# A minibinder on the strands and loops of an SSI family inhibitor

The surface this binder covers is a stretch of β-strands bordered by loops, offering small hydrophobic side chains, threonines, exposed backbone, an aromatic ring and arginines. It belongs to an SSI family serine proteinase inhibitor from Allokutzneria, and the sequence may represent just one domain.

Target: MLRNRLPGLVLTVGAVVFSLTPTPAVAETATGAPSVLALSVADEREGTPARRVTLTCDPTGGNHPFAGPACLQLAKVEGNFTRLNVGLDPHCTKEYAPRTVTAHGFWRGTRITHRATYANGCLAEARTDAVFRF

Starting binder, 76 residues: SDFLDKLSDEEKERLKKAFLKQLAEYARQNPGMNYFELSDEEFKEIVQDHFDDVIKEFRIHSPSDIEELIDLVYNQ

Here is the predicted structure of the unmutated complex.
Amino acid sequence: MLRNRLPGLVLTVGAVVFSLTPTPAVAETATGAPSVLALSVADEREGTPARRVTLTCDPTGGNHPFAGPACLQLAKVEGNFTRLNVGLDPHCTKEYAPRTVTAHGFWRGTRITHRATYANGCLAEARTDAVFRF
Amino acid sequence: SDFLDKLSDEEKERLKKAFLKQLAEYARQNPGMNYFELSDEEFKEIVQDHFDDVIKEFRIHSPSDIEELIDLVYNQ
């Protein structure tokens, strides 16, 4: 009396169908080294302390107020800070109130050391987009 | 004593990526710290105390191994 066999073909182990791993190959989290950057902005003639933030990318994080946009903008220039908004023609005053920006750390495994001084804050913000807007 | 000399080029790249992953994680949890201006000893302590994943995966056993690791990452 082997009547208990009818569910024996319940090989409907539907889980088997989906456990065959076509999905995991899409997770490419190891494609590159993460980025970690210490950024600073100083208004040179105001006597105020430099402002500093930490920015991480891949994944995005740190205390940068615009971390997402900053990571995207740096990715567009492959972490080359000197290429940020190079072709931009900003409508800024000619006031001389120099602002210096710095970046130290790693962009996708490559060591970064960067410093630039702009004639004023309008130029600094126009030339660096969100990266140094803090 | 020659921790890095025992690693292939592929293992060194994997080590560098693992280290930078933990550095980024630490930096997200400790924002506003200027870890690129820490003394060598302060930075070694952070690595020794908080970078458990890279220490365990690569069997880092001594402070001198940590010094070699930091030199590898910084001299790229």

Every structure and outcome here is computed; none is measured. Each variant is built on the best design so far, the incumbent, and compared with it. Changes always refer to the binder, whose second helix, following loop and fifth helix face the target.

## The binder's loop and its neighbours

Y35F/E37Y changes two loop residues: Tyr35 rests on target Thr54, while Glu37 only grazes target Arg52. This variant is predicted to engage the target more tightly than the starting design, and becomes the incumbent. Phe35 has no persistent contact, but Tyr37 packs against Arg52, and binder Pro31 gains a backbone hydrogen bond to target Asn63. An aromatic ring is a plausible partner for arginine's flat guanidinium group, though the two changes cannot be credited separately.

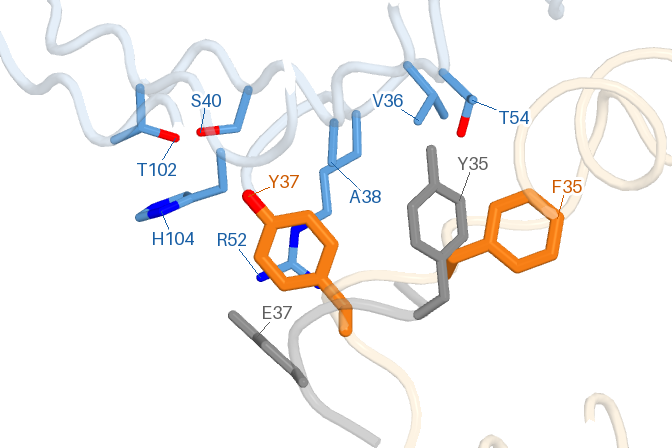
Y35F/E37Y near target Arg52 and Thr54, with old side chains in gray, new ones in orange and target residues in blue. Only one of the repeated predictions is pictured each time, with dashes for its possible hydrogen bonds; the discussion ignores those that don't recur across predictions.

P31R/Y37D replaces the proline lying against target Gly62 and Asn63, along with the tyrosine on Arg52. Predicted affinity is severely compromised. Arg31 hydrogen-bonds to the Gly62 backbone and Asp37 forms a salt bridge with Arg52, but the Asn63 bond is gone, the pose shifts, and binder Tyr74 stops packing on target Phe106 and Arg111. The new polar pairs apparently cannot repay the lost fit.

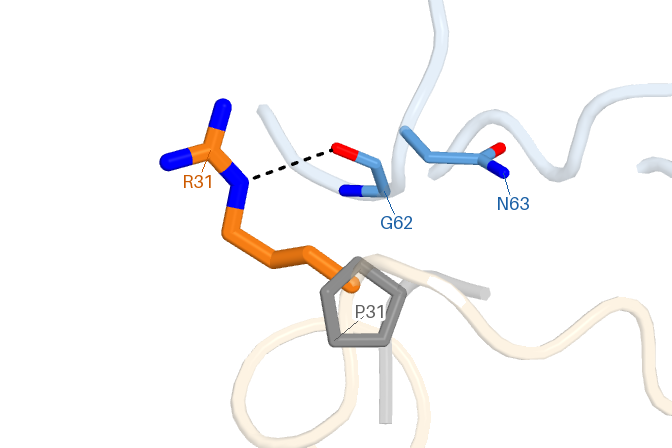
P31R beside target Gly62 and Asn63.

K21R changes a second-helix lysine that just brushes target Pro34. It is predicted to leave binding about the same, so the incumbent stays. Arg21 does pack on Pro34, but exchanging one long cation for another seems to add little.

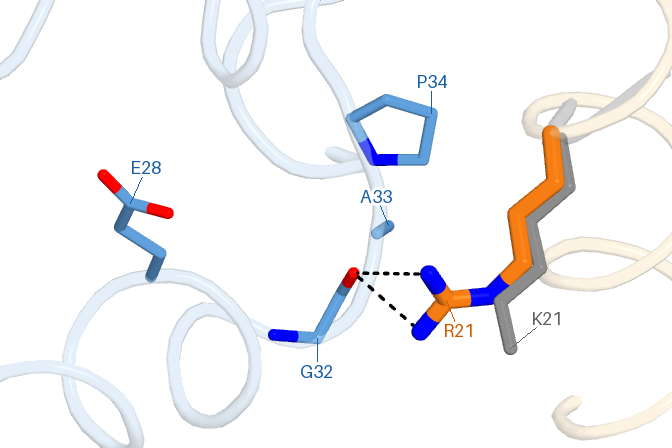
K21R near target Gly32, Ala33 and Pro34.

M33T alters a loop residue that makes a backbone hydrogen bond to target Thr54. In the model, it looks like neither a better nor a worse binder. Thr33 hardly reaches Thr54, while binder Pro31 picks up a backbone bond to it, perhaps compensating.

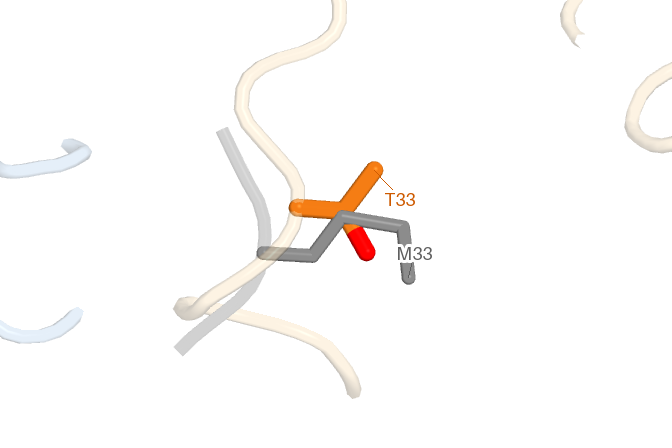
M33T, with no target residue close enough to be drawn.

## The helices along the target's strands

A27M/Y74H changes an alanine in light contact with target Val36, Thr54, Thr56 and Gly62, and a tyrosine that packs on target Phe106 and Arg111, with a backbone hydrogen bond to the latter. The modelled complex is about equally stable. In a shifted pose, Met27 packs on Val36, Thr54 and Thr56, while His74 has no lasting contact. A gain at one site may offset a loss at the other, though contacts elsewhere rearrange too.

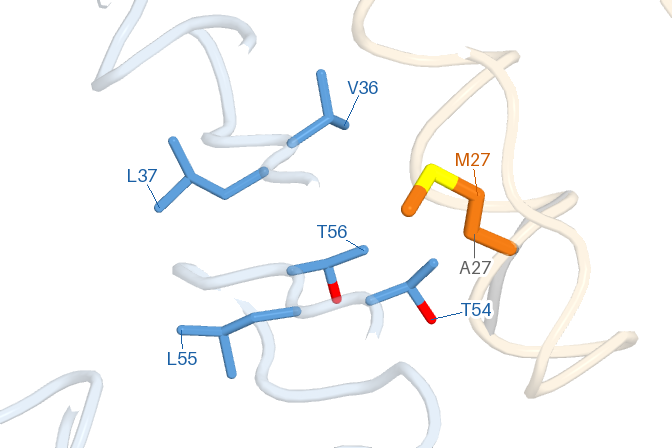
A27M near target Val36, Thr54 and Thr56, with the old binder laid onto the new pose.

R28Q/Y37F changes the tyrosine on target Arg52 and an arginine that lies across target Thr56, Pro59 and Gly61, hydrogen-bonding to the Pro59 backbone. The variant is expected to bind less tightly than the incumbent. Gln28 keeps that bond and adds one to Thr56, but no longer packs on Pro59 or Gly61; Phe37 still rests on Arg52. Glutamine's shorter reach may be the cost, although the missing tyrosine hydroxyl could contribute.

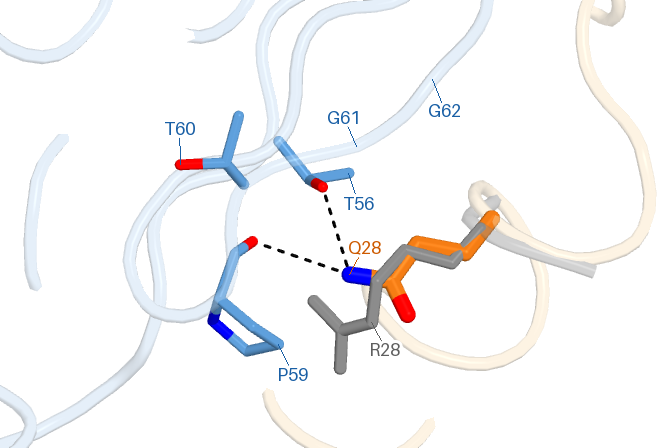
R28Q beside target Thr56, Pro59 and Gly61.

V73I enlarges a fifth-helix residue that sits against target Phe106. Predicted affinity is essentially unaltered. Ile73 touches the same ring, suggesting that either branched hydrophobic side chain will serve.

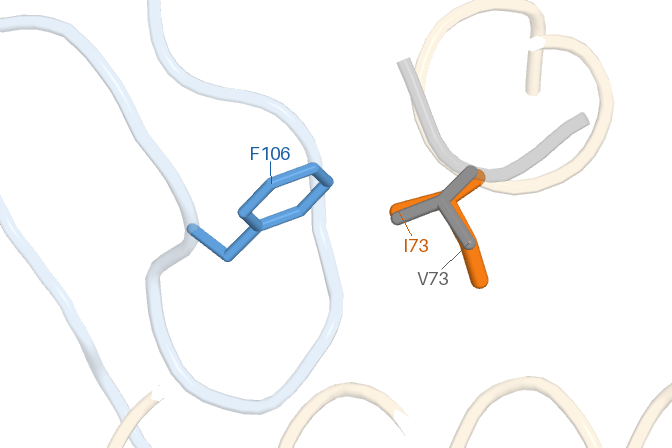
V73I beside target Phe106.

R28L, on its own, replaces the arginine spanning target Thr56, Pro59 and Gly61. It is predicted to make a far poorer binder. Leu28 still packs on Thr56 and Gly61 but loses both the packing and the hydrogen bond at Pro59. This loop, with its exposed backbone, probably needs length and a polar tip, and leucine supplies neither.

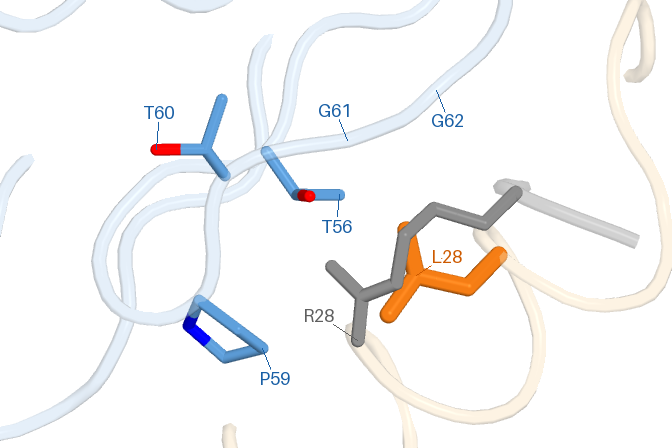
R28L near target Thr56, Pro59 and Gly61.

## Around target His104, Phe106 and Asn63

F36L/V73E changes the loop phenylalanine on target His104 and the valine on target Phe106. The variant looks like a much worse binder in the prediction. Leu36 touches target Ala38 and His104, while Glu73 gives up Phe106 for a backbone hydrogen bond to target Arg111, on which binder Tyr74 no longer packs. A carboxylate is a poor replacement for hydrophobic cover on a ring, but losing the aromatic side chain at 36 may matter as well.

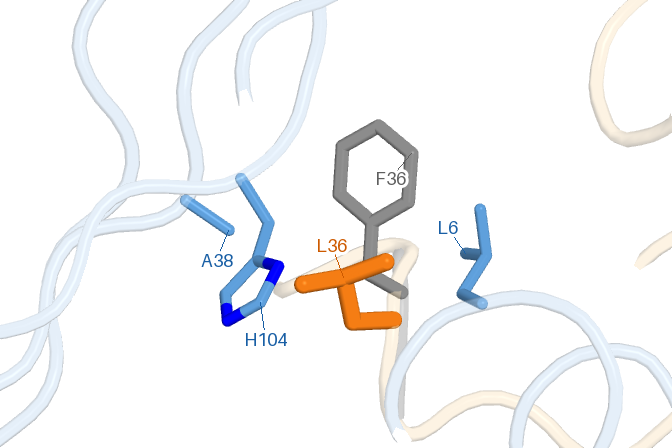
F36L near target Ala38 and His104, with the old binder laid onto the new pose.

L20Y/N34S changes a leucine packed against target Pro34 and Phe106, and an asparagine that skims the target strands around Ala38 and Thr54. The complex is predicted to be far less stable. Tyr20 leaves Pro34, touching target Ala33, Phe106 and Gly109 instead, and Ser34 only grazes target Arg52. The ring may not fit leucine's niche, though the serine's share is unknown.

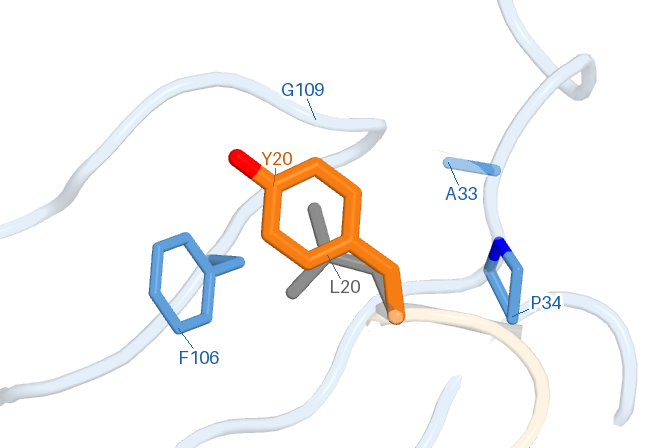
L20Y among target Ala33, Pro34, Phe106 and Gly109.

P31K/N34F replaces the proline on target Gly62 and Asn63, together with the same lightly engaged asparagine. Binding is modelled as weaker than the incumbent's. The pose shifts, Lys31 scarcely touches Asn63 and lacks the backbone bond, and Phe34 finds no stable partner. Proline's rigidity may hold this loop in register, but both proline replacements come with a second change.

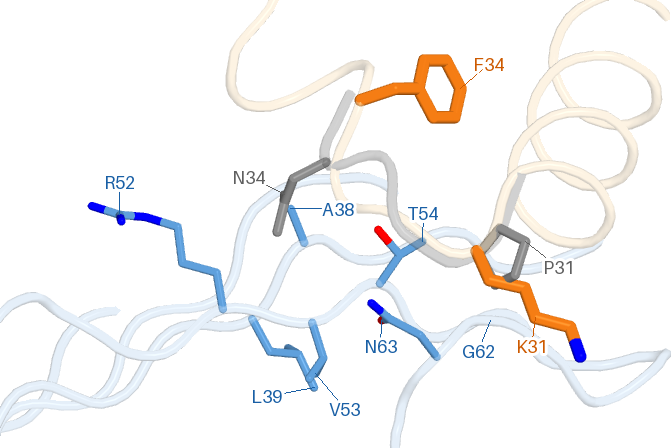
P31K/N34F near target Arg52, Thr54, Gly62 and Asn63.

## The fifth helix and the anchoring side chains

L69A trims a fifth-helix leucine that has no consistent contact with the target. Predicted affinity improves, and this variant becomes the incumbent. Ala69 makes no such contact either, but the pose shifts. The contacts do not explain the gain; possibly the smaller side chain lets the binder's helices settle differently.

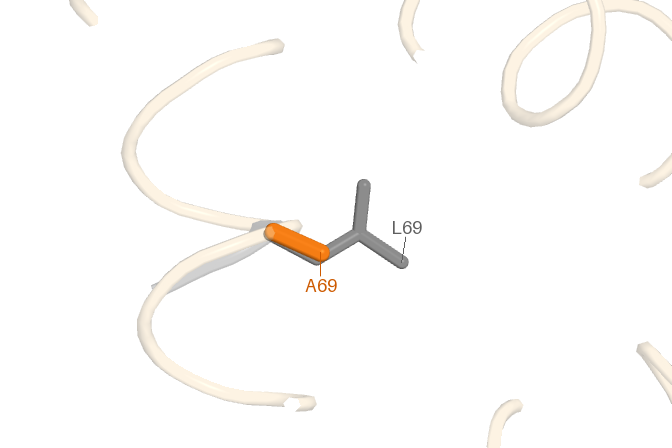
L69A, with the old binder laid onto the new pose and no target residue close enough to be drawn.

L20S changes only the leucine between target Pro34 and Phe106. It is expected to leave a far poorer binder than the incumbent. No reliable pose emerges, so there are no new contacts to interpret. A small polar side chain presumably leaves those two nonpolar rings without their shared partner.

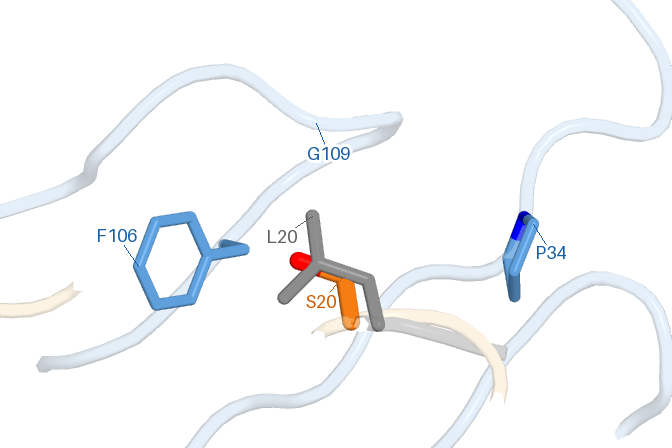
L20S near target Pro34, Phe106 and Gly109.

Y37E/P63L restores the original glutamate in place of the tyrosine on target Arg52, and changes a fifth-helix proline with no regular target contact. The modelled variant looks like a worse binder. Glu37 packs on Arg52 and forms a salt bridge, while Leu63 stays unengaged. The pose shifts and binder Phe35 loses the contact with target Thr54 that it has in the incumbent. Again a salt bridge here fails to carry a variant, perhaps because exposed charges are already well solvated, though the lost proline could be responsible.

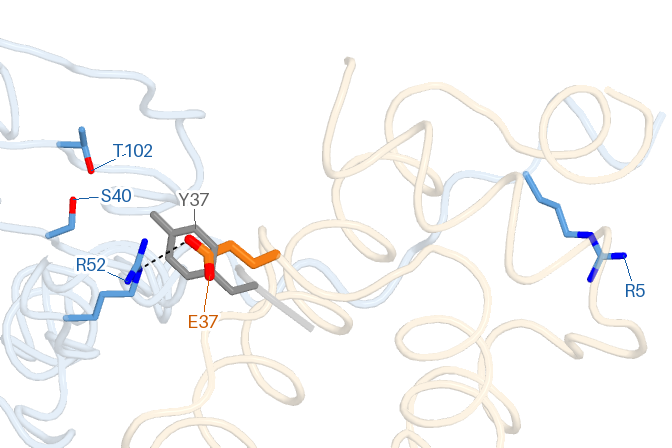
Y37E near target Ser40, Arg52 and Thr102.

L20W/E67F changes the leucine on target Pro34 and Phe106, plus a fifth-helix glutamate that makes no sustained contact. The predicted complex is much less stable, and the binder cannot be placed with confidence. Phe67 may play a part, but together with the tyrosine and serine results, this suggests that position 20 needs a hydrophobic side chain of about leucine's size.

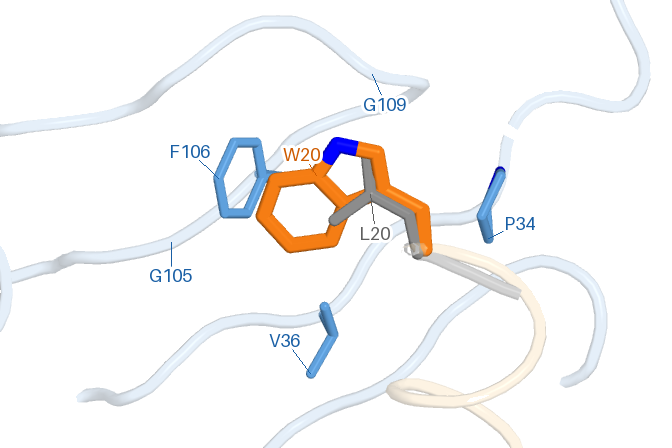
L20W near target Pro34, Val36 and Phe106, with the variant laid onto the earlier design's pose.

R28T/E41F replaces the arginine across target Thr56, Pro59 and Gly61, and a third-helix glutamate with no steady partner on the target. The variant is predicted to engage far less tightly. Thr28 only brushes target Thr56 and Gly62, and Phe41 remains unengaged. In the shifted pose, the binder's loop loses its backbone bonds to target Asn63 and Thr54, as well as the Phe35 packing on Thr54. Threonine is probably too short, although Phe41 is not cleared.

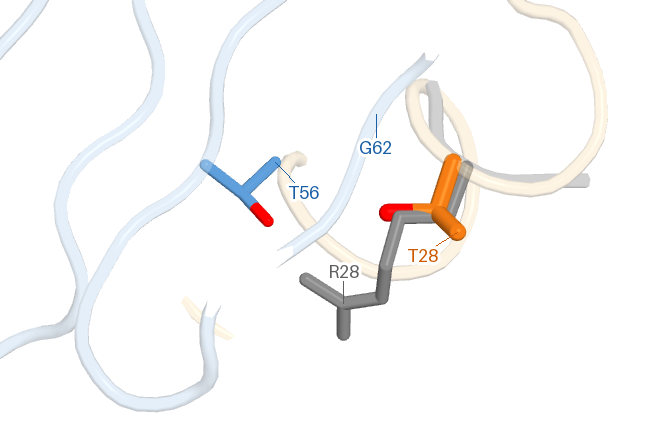
R28T near target Thr56 and Gly62, with the old binder laid onto the new pose.

## Along the second helix

E13V/E68S changes glutamates in the second and fifth helices, neither in steady contact with the target. Computed affinity is about unaltered, and the incumbent stays. The pose moves, but neither new residue engages, as one might expect away from the interface.

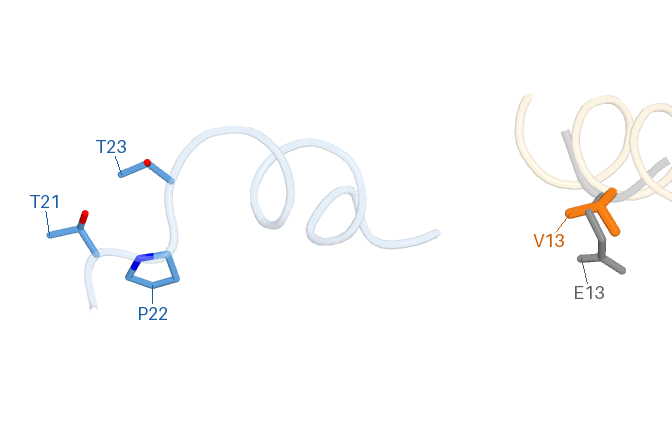
E13V near target Thr21, Pro22 and Thr23.

K21R/A27V changes the lysine grazing target Pro34 and the alanine loosely facing target Val36, Thr54, Thr56 and Gly62. The pair is predicted to make a better binder and becomes the incumbent. Arg21 still only grazes Pro34, whereas Val27 packs on Val36, Thr54 and Thr56. The pose shifts, with binder Asn34 now packing on Thr54 and binder Met33 losing its backbone bond there. Since K21R was neutral on an earlier incumbent, valine filling space against the strands is the likelier cause, although it is never tested alone.

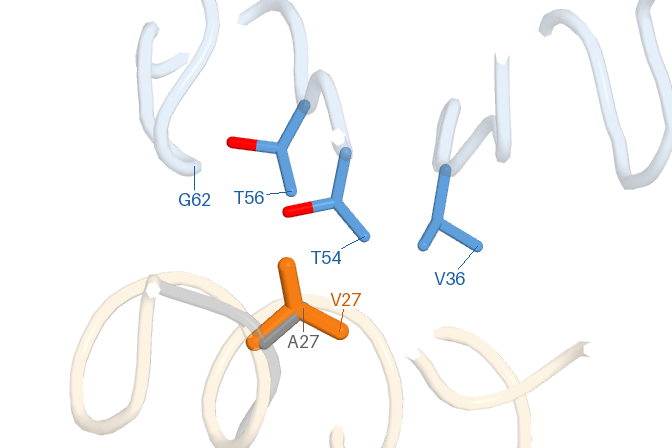
A27V among target Val36, Thr54, Thr56 and Gly62.

R28W/M33S changes the arginine packed on target Thr56, Pro59 and Gly61, and a methionine now only just touching target Thr54. The prediction looks worse than the incumbent's. Trp28 covers the same residues and hydrogen-bonds to Thr56, and Ser33 stays marginal, but the pose shifts and binder Val27 loses target Val36. The rigid indole may supply reach at the expense of neighbouring packing, though the serine's effect is not separated.

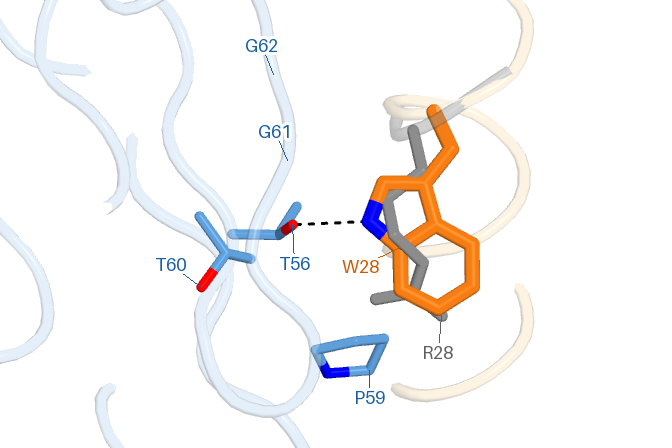
R28W beside target Thr56, Pro59 and Gly61.

## The whole interface

The best design carries K21R/A27V/Y35F/E37Y/L69A. It is predicted to bind far better than the starting design, with a confidently modelled interface.

Final binder: SDFLDKLSDEEKERLKKAFLRQLAEYVRQNPGMNFFYLSDEEFKEIVQDHFDDVIKEFRIHSPSDIEEAIDLVYNQ

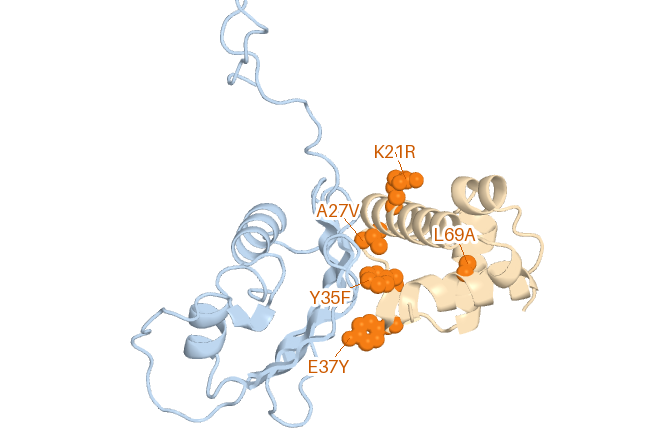
The final complex, with the target pale blue, the binder pale orange and side chains that differ from the start as orange spheres.

On the second helix, the predictions favor a medium-sized aliphatic residue, Leu20, against target Pro34 and Phe106, with Leu23 on target Val36 and a compact hydrophobic Val27 over target Val36, Thr54 and Thr56. Position 28 does best with arginine, long, flexible and polar-tipped, across target Thr56, Pro59 and Gly61.

In the loop, they favor keeping Pro31 against target Gly62 and Asn63, and Asn34 on target Thr54, followed by an aromatic run: Phe35 on target Val36, Leu37, Ala38 and Thr54, Phe36 on target Ala38 and His104, and Tyr37 on target Arg52. Much of this evidence comes from paired changes. On the fifth helix, valine or isoleucine at 73 suits target Phe106, Tyr74 covers that ring and target Arg111, and alanine is preferred to leucine at 69 despite making no steady contact.

The predictions argue against small polar or bulky aromatic residues at 20 and against shortening Arg28. More tentatively, they disfavor long cations at 31, a carboxylate at 73, and trading Tyr37 for a salt bridge.